# Editing an antibody against a DbpA RNA-binding domain

The target, a DbpA RNA binding domain-containing protein from Eubacteriales: MHSEVTRIYLNAGKKKKIRIIDIVGTFSNIKGINNEDIGVIEVHDLYSYVDVLNYKGEKFLKDYNQINIKKKLVKVRRDNKI

The starting antibody Fv: VH: QVQLVQSGAEVKKPGSSVKVSCKASGGSSKKDFMSWVRQAPGQGLEWMGWILLNGRITNYAQKFQGRVIITADESSNTAYMELNSLKSEDTAVYYCAKLILYDDSSSPGSFIGLADIWGQGTMVTVSS VL: DIVLTQTPLSLPVSLGDQASISCRSSQSLLDDDGTTYLHWYLQKPGQSPKLLIYKVSNRFSGVPDRFSGSGSGTDFTLKISRVEAEDLGVYFCSQDLYDDSDTFGAGTKLELK

Structure prediction before any mutation:
């Protein structure tokens, strides 16, 4: 199942001084992802969400379970509804 | 060479709204950010928010949250800033500025938004 | 919000003088990534602001080497080694440490005596 939009959970937020611009910059530097592939971003105290568009989010999640954002190691996964 | 050309000066009454345009020309990218900053007469600069021109991501200053709407028209490389419920203290020059997402080699992975190209400014006067 | 306090608000100079402008932040602008999120802009009379210095001490493209920035944590300085007529105007420090709280100092007007 390949969704056009994939919501990605990041286990870092405002308490680690993660900004929207850091998420955009980090994701647009991932091979195959450009600024135009980045959708809604929410930055909360302890976590963040980023939407990856154009069917690219599931491919990203196959290759990554963590990334560096602002030189901070951040775990990534598909957002799981409760 | 990228240039930012803004719409003309406006005179508004309190309680109304204003929508200022900012057209990028000379090779602007849909991947660029457009920031809005205002300057009241005799005062300093005040950041209002920014928009990613292609991704439709916006970020608003806390002070303006709920009063400002920043949009972009991808086909014309034009960003818009709409400020609602105008008051006399909203009298200012309103600037757009192109932000580049900068990751210099001395601090890789530490992005900053640099306002390197600015529009000419749009005077908005709010008077009763 | 992070408050940036500039001193002096007005700095009269003669051409050829050294000039020094202070910016103090209400909290540290250094993050755990090793970056300090403090920048400097110049607004010449009748013009839009232009970027001079980013990340405390890095000159933006085309900025002459007579401009230098220094400082750490909460205290920052912009220096001009030999003031030229084209340097006159209002200097602003700025910070972008957090998403929704970008701020500018009130400005320092560099003007002829």
């Amino acid at each position: 199942m390949h969704s056009e939009v994939t919501r990605i959970y990041l286990n870092a937020g405002k308490k680690k001084k993660i900004r929207i611009i850091d998420i955009v910059g980090t994701f647009s530097n991932i091979k195959g992802i450009n600024n135009e592939d980045i959708g809604v971003i929410e930055v909360h105290d302890l976590y963040s969400y980023v939407d990856v568009l154009n069917y690219k989010g599931e491919k990203f999640l196959k290759d990554y379970n963590q990334i560096n954002i602002k030189k901070k190691l951040v775990k990534v996964r598909r957002d799981n509804k409760i | 060479q990228v240039q930012l050309v803004q719409s003309g000066a406006e005179v508004k009454k309190p309680g109304s709204s204003v929508k200022v345009s900012c057209k990028a020309s000379g090779g602007s990218s849909k991947k660029d950010f457009m920031s809005w900053v205002r300057q009241a007469p005799g005062q300093g600069l005040e950041w209002m928010g920014w928009i990613l021109l292609n991704g439709r991501i916006t970020n608003y200053a806390q002070k303006f949250q709920g009063r400002v709407i920043i949009t972009a028209d991808e086909s014309s490389n034009t960003a818009y800033m709409e400020l609602n419920s105008l008051k006399s203290e909203d009298t200012a020059v309103y600037y757009c500025a192109k932000l580049i997402l900068y990751d210099d080699s001395s601090s890789p992975g530490s992005f900053i938004g640099l306002a390197d190209i600015w529009g000419q400014g749009t005077m908005v006067t709010v008077s009763s | 919000d992070i408050v940036l306090t500039q001193t002096p608000l007005s700095l009269p100079v003669s051409l050829g003088d050294q000039a020094s402008i202070s910016c103090r932040s209400s909290q540290s602008l250094l993050d755990d990534d090793g970056t300090t999120y403090l920048h400097w802009y110049l607004q010449k009379p009748g013009q839009s602001p232009k970027l001079l210095i980013y990340k405390v001490s890095n000159r933006f493209s085309g900025v002459p080497d007579r401009f230098s920035g220094s400082g750490s944590g909460t205290d920052f300085t912009l220096k001009i080694s030999r003031v030229e007529a084209e340097d006159l105007g209002v200097y602003f420090c700025s910070q972008d440490l957090y998403d929704d709280s970008d701020t500018f100092g009130a400005g320092t007007k560099l003007e002829l005596k």

The site includes helical residues from Ile20 to Asn29, Asn35 and Glu36, the strand from Gly39 to Ile41, and positively charged stretches around Lys17, Arg19 and Lys70 to Lys72. Antibody residues carry H: (heavy chain) or L: (light chain), target residues have no prefix, and numbering is sequential along each chain. All structures and binding effects here are computed, not measured.

## 1. H:L101V and L:L97R

Should these edits be adopted, the target is predicted to be held more weakly. H:Leu101 in CDR-H3 lies against Ile21 and Val24, while the shorter valine reaches only Ile21. In CDR-L3, arginine replaces a leucine resting on Lys17, putting like charges together, and L:Asp31 loses its salt bridge to that lysine. The starting design stays.

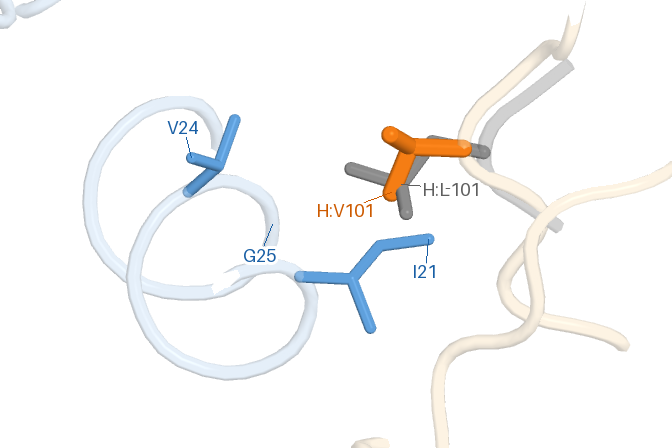
H:L101V beside Ile21, Val24 and Gly25, with the old side chain gray, the new one orange and target residues blue. Dashes in these pictures mark polar contacts in a single prediction; the description keeps to bonds found in a majority of the models.

## 2. H:G55E and H:L101A

The thing to know about this pair is that it leaves the predicted interaction about the same. H:Glu55 in CDR-H2 adds contact with Gly39, while H:Ala101 keeps Ile21 and gives up Val24. Shortening H:Leu101 can thus be tolerated, which hints that charge repulsion hurt candidate 1. Neither edit is kept.

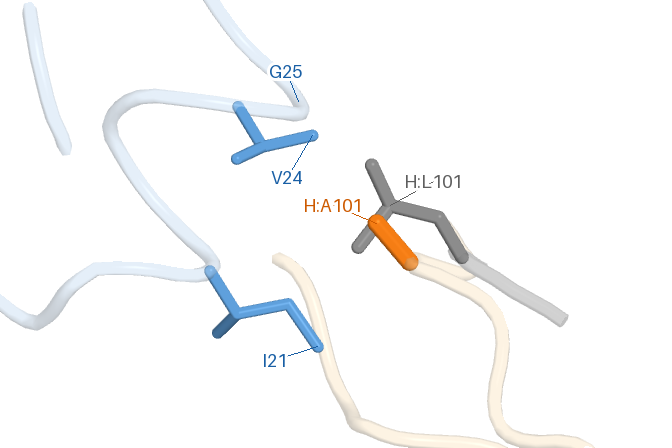
H:L101A beside Ile21, Val24 and Gly25.

## 3. H:D103E, H:S106D and H:A115P

These CDR-H3 edits are expected to strengthen the complex. H:Asp103 only grazes Asn29, but glutamate, one carbon longer, hydrogen-bonds to it. H:Asp106 brings a negative charge to the edge of Lys71, and H:Pro115 stays clear of the target. H:Gly109 also gains a backbone-to-backbone hydrogen bond with Lys70. No edit can be credited alone, and all three enter the best design so far.

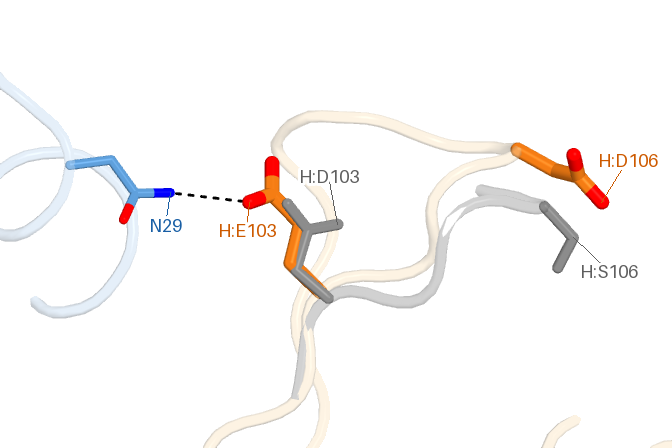
H:D103E and H:S106D, shown with Asn29.

## 4. H:K31R, H:N54R and H:R56Y

The computed verdict on this candidate is a roughly equivalent binder. H:Lys31 in CDR-H1 hydrogen-bonds through its backbone to Asn35, and H:Asn54 bonds to the backbone of Ile38. The arginines replacing them merely brush Asn35 and Glu36. H:Tyr56 loses arginine's contact with Leu53. A new contact between H:Phe111 and Asn29 may partly compensate. The edits are set aside.

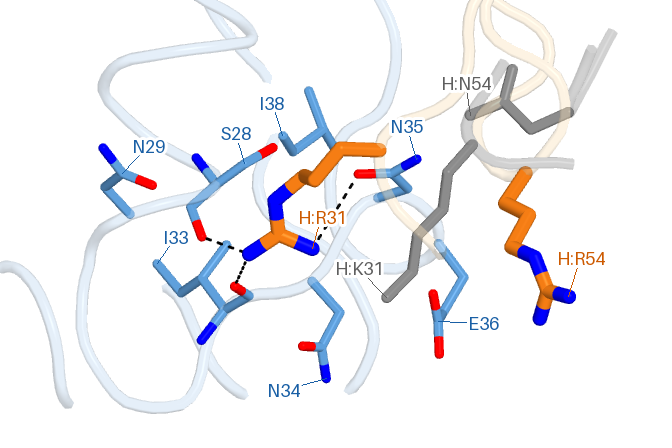
H:K31R and H:N54R near Asn29, Asn35, Glu36 and Ile38.

## 5. H:R56N and L:D31Y

Following these edits, the target is predicted to be bound less well than by the best design so far. H:Asn56 lets go of Leu53. In CDR-L1, L:Asp31 forms salt bridges with Lys17, Lys70 and Lys72. Tyrosine lies against those lysines and bonds to the backbones of Lys16 and Lys70, but supplies no charge. That seems a poor trade, even with L:Asp32 now pairing with Lys72, and the candidate is dropped.

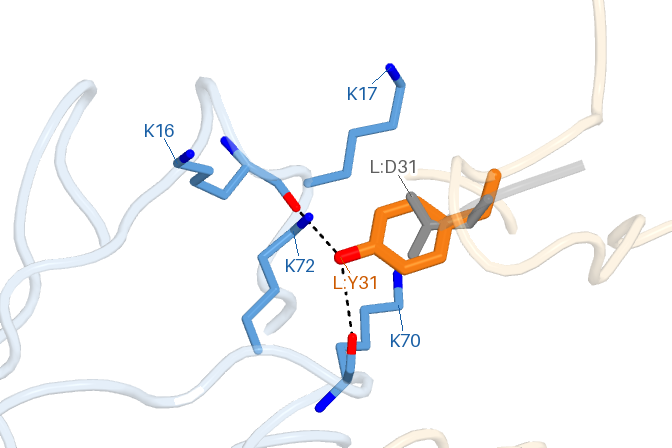
L:D31Y among Lys16, Lys17, Lys70 and Lys72.

## 6. H:R56Y and H:I57V

With these CDR-H2 edits in place, modelled binding is stronger. H:Tyr56 covers Gly39 as well as Leu53, and the smaller H:Val57 retains contact with Ile41. Nearby, H:Trp50 gains Ile21 and H:Leu52 gains Asn35, though a few contacts elsewhere lapse. The same tyrosine found no steady partner in candidate 4, so its fit apparently depends on its neighbours. Both edits are carried forward.

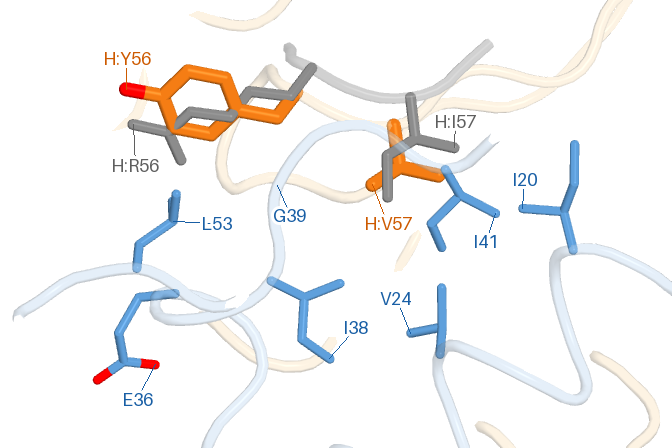
H:I57V and H:R56Y near Gly39, Ile41 and Leu53.

## 7. H:G109F, L:D32F and L:D99E

If these edits are made, the predicted hold on the target loosens. H:Phe109 keeps glycine's backbone bond to Lys70 and adds contact with Asn68 and Ile69, but backbone bonds from H:Pro108 to Lys71 and H:Phe111 to Asp22 disappear. L:Phe32 trades the Lys72 salt bridge for simple contact, while L:Glu99 preserves aspartate's interactions with Arg19 and Ile20. The added bulk apparently cannot repay the lost polar bonds, and nothing is kept.

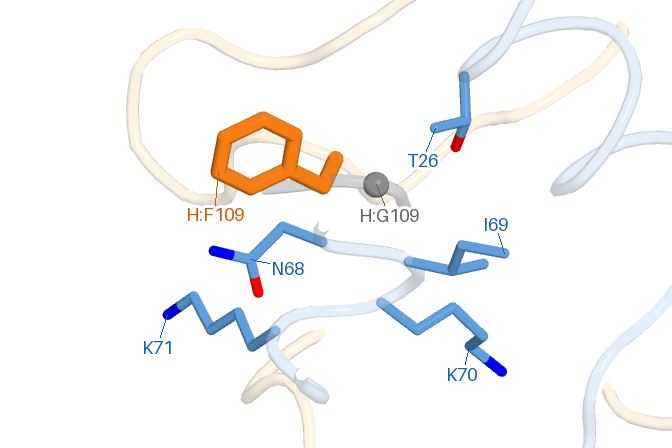
H:G109F near Thr26, Asn68, Ile69, Lys70 and Lys71.

## 8. H:N54R and H:Y102P

This pair weakens the computed interaction and is discarded. H:Asn54 bonds to the backbones of Asn35 and Ile38, whereas arginine makes a backbone-to-backbone bond with Glu36. Neither residue at H:102 engages the target, yet neighbouring H:Glu103 loses its bond to Asn29. Since H:N54R was tolerated in candidate 4, proline distorting CDR-H3 is a plausible contributor.

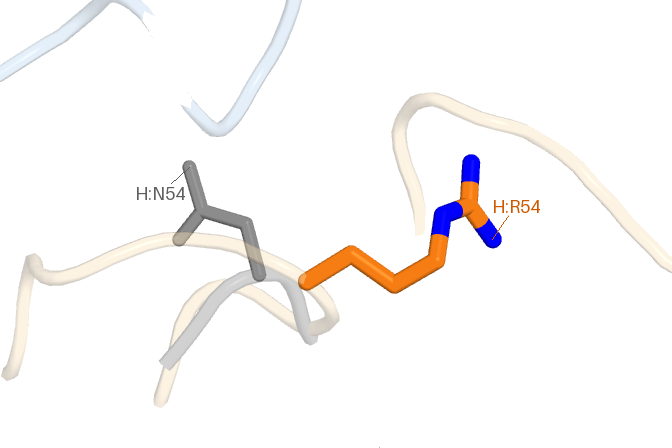
H:N54R, with the previous binder superimposed on the new pose and no target residue near enough to show.

## 9. H:L52I, H:Y56M and H:S110T

These edits are expected to weaken the complex and are not retained. H:Ile52 keeps leucine's contact with Val24 but misses Asn35, and H:Met56 keeps Gly39 but misses Leu53. H:Thr110 meets Lys71 where serine met Lys70. H:Asn54 also loses its bond to Asn35, suggesting that CDR-H2 needs the right shapes as well as hydrophobicity.

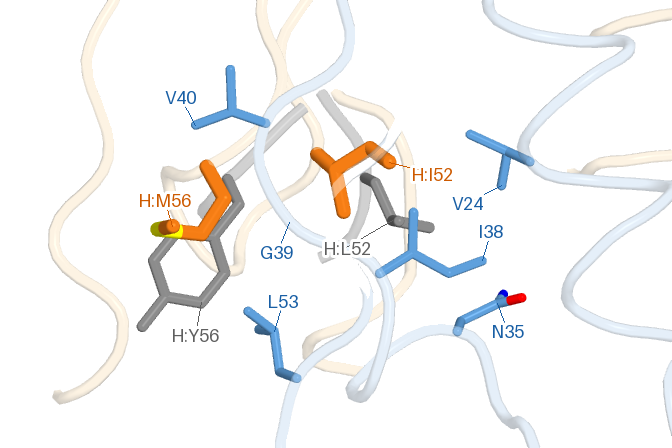
H:Y56M and H:L52I near Val24, Asn35, Gly39 and Leu53.

## 10. H:F111I and L:D31Y

For this candidate, the predicted verdict is an impaired binder. H:Phe111 spreads over Asp22, Gly25 and Thr26, and its backbone bonds to Arg19 and Asp22. Isoleucine loses Thr26 and the Asp22 bond; a flat ring probably fits better over the exposed helix at Gly25. L:Tyr31 again forfeits lysine salt bridges. The best design so far stands.

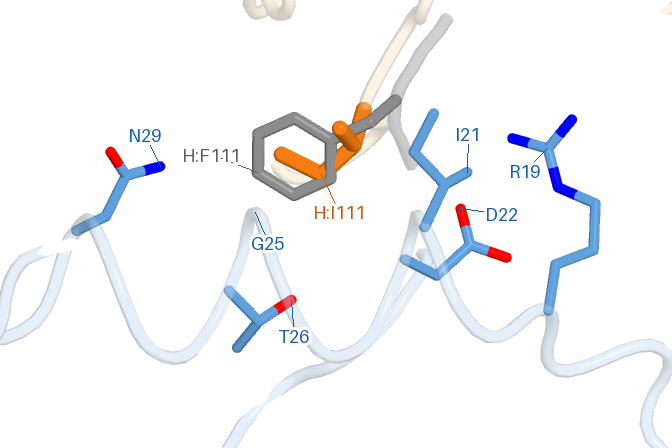
H:F111I beside Arg19, Asp22, Gly25 and Thr26.

## 11. H:L52Y, H:E103N and H:G109S

After these edits, the target is expected to be bound less well, so they are left out. H:Tyr52 keeps leucine's partners, Val24 and Asn35, but the shorter H:Asn103 cannot sustain the Asn29 bond. H:Ser109 adds contact with Asn68 and Ile69 and a bond to the Lys71 backbone. As in candidate 7, however, H:Pro108 and H:Phe111 each lose a backbone bond, so glycine may preserve the loop's shape.

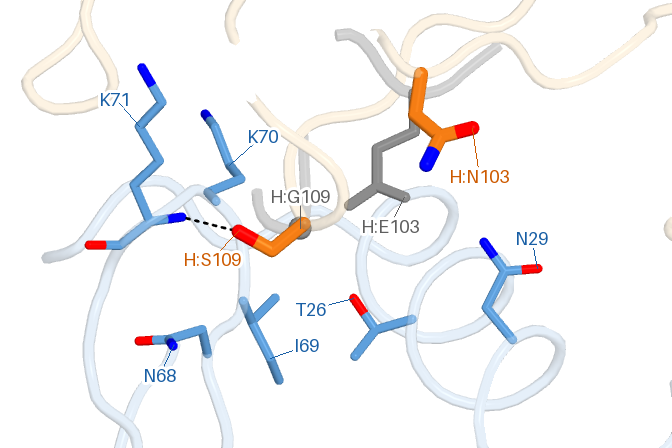
H:G109S and H:E103N near Asn29, Asn68, Ile69, Lys70 and Lys71.

## 12. H:V57I and L:D31P

With this pair in place, modelled binding is far weaker. H:Ile57 still meets Ile41, but H:Trp50 loses Ile21. L:Pro31 abandons the salt bridges to Lys17 and Lys70 and scarcely reaches the target. Removing charge while constraining the CDR-L1 backbone is the likelier cause, though it is not tested alone. Both edits are dropped.

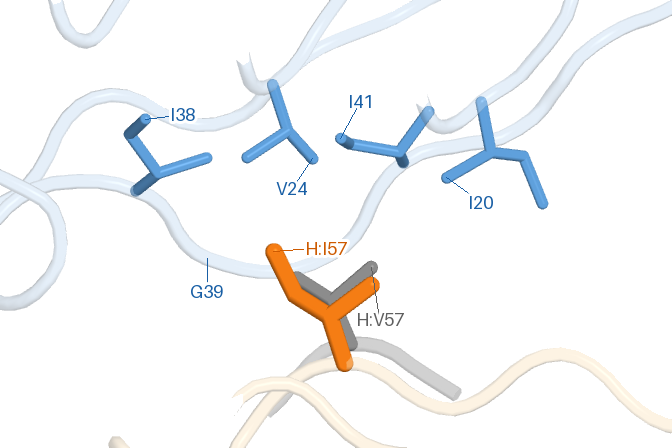
H:V57I near Ile20, Val24, Gly39 and Ile41.

## 13. H:D104S and L:D33V

Should these edits be adopted, the target is predicted to be held more tightly. Neither residue at H:104 has a lasting target contact. L:Val33 gives up aspartate's salt bridge to Lys70 but rests against both Lys70 and Lys71, whose long carbon stems can accommodate a nonpolar partner. L:Asp31 keeps its Lys70 bridge while losing that to Lys17. The contacts do not fully explain the gain, and both edits join the best design so far.

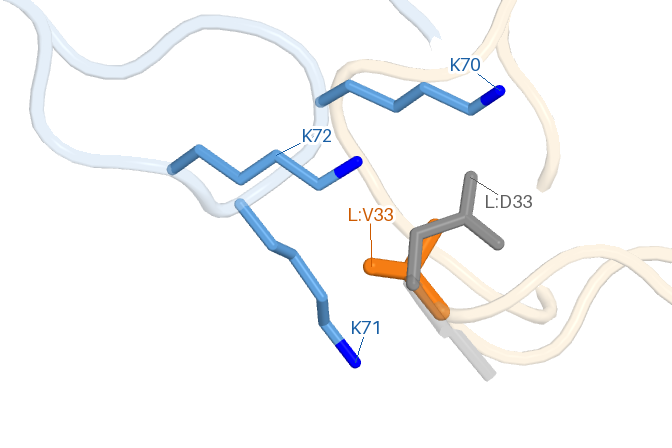
L:D33V beside Lys70, Lys71 and Lys72.

## 14. H:V57I and L:D99W

This pair greatly weakens the computed interaction and is not kept. L:Asp99 lies against Arg19 and Ile20 and hydrogen-bonds to the Ile20 backbone. Tryptophan contacts Arg19 and Ile21 and loses that bond. H:Ile57 adds Gly39, but H:Trp50, H:Leu52 and H:Asn59 each lose a contact, suggesting a wider disturbance of the fit.

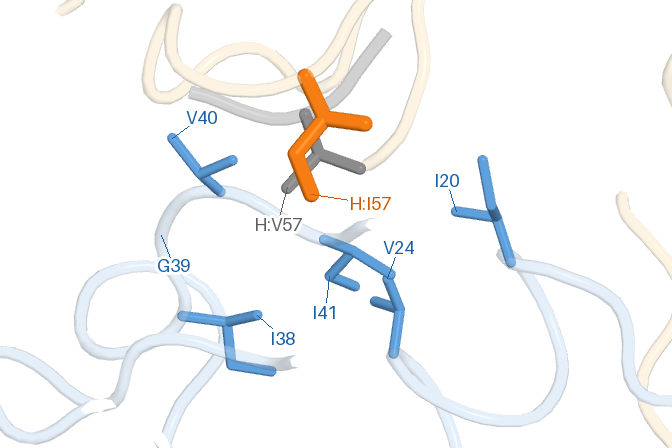
H:V57I near Ile20, Gly39, Val40 and Ile41.

## 15. H:N54H, H:Y56F and L:D99Y

These edits are expected to weaken the complex greatly and are set aside. H:His54 loses asparagine's bonds to the Asn35 and Ile38 backbones, and H:Phe56 keeps Leu53 but loses Gly39. L:Tyr99, like tryptophan, swaps Ile20 for Ile21 and forfeits the hydrogen bond. Both aromatic replacements accompany large losses, which suggests that this spot suits a carboxylate.

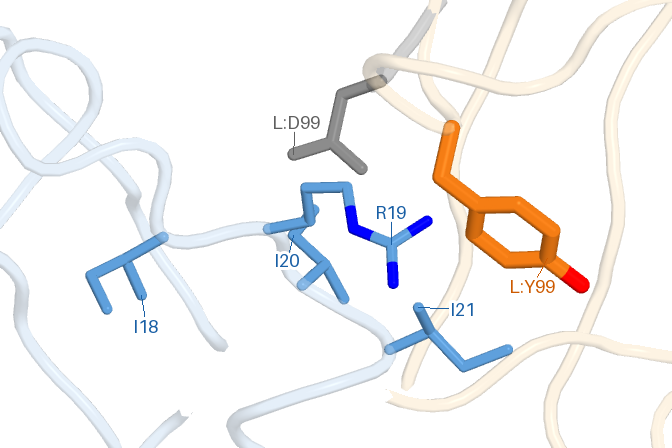
L:D99Y beside Ile18, Arg19, Ile20 and Ile21.

## What this target wants

Candidate 13 is the overall best, with a confidently modelled interface and far better predicted binding than the start. It carries H:R56Y, H:I57V, H:D103E, H:D104S, H:S106D, H:A115P and L:D33V.

Its sequence: VH: QVQLVQSGAEVKKPGSSVKVSCKASGGSSKKDFMSWVRQAPGQGLEWMGWILLNGYVTNYAQKFQGRVIITADESSNTAYMELNSLKSEDTAVYYCAKLILYESSDSPGSFIGLPDIWGQGTMVTVSS VL: DIVLTQTPLSLPVSLGDQASISCRSSQSLLDDVGTTYLHWYLQKPGQSPKLLIYKVSNRFSGVPDRFSGSGSGTDFTLKISRVEAEDLGVYFCSQDLYDDSDTFGAGTKLELK

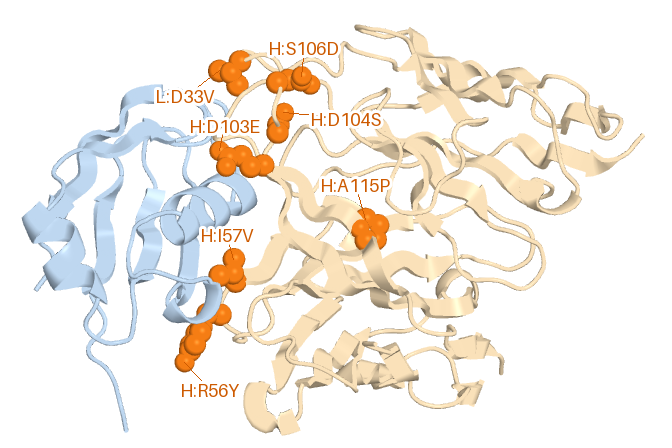
The final complex, with the target pale blue, the binder pale orange and side chains that differ from the start as orange spheres.

Because edits come in groups, single-position preferences are inferences. On the helix, the predictions favor aromatic cover: H:Trp50 over Ile20 and Ile21, H:Phe33 on Val24, and H:Phe111 over Gly25. Along the strand and at Leu53, they favor H:Tyr56 paired with the compact H:Val57, with H:Leu52 beside Asn35.

They also favor well-placed hydrogen bonds: H:Asn54 to the Asn35 and Ile38 backbones, H:Glu103 to Asn29, L:Asp99 to the Ile20 backbone, and main-chain bonds from H:Gly109 to Lys70 and from H:Phe111 and L:Asp96 to Arg19. The lysines suit acids at L:31 and L:32, alongside a small nonpolar residue at L:33.

The predictions argue against positive charge beside Lys17, removing the L:31 carboxylate, aromatics at L:99, and a side chain at H:109 that may disturb the loop's backbone bonds.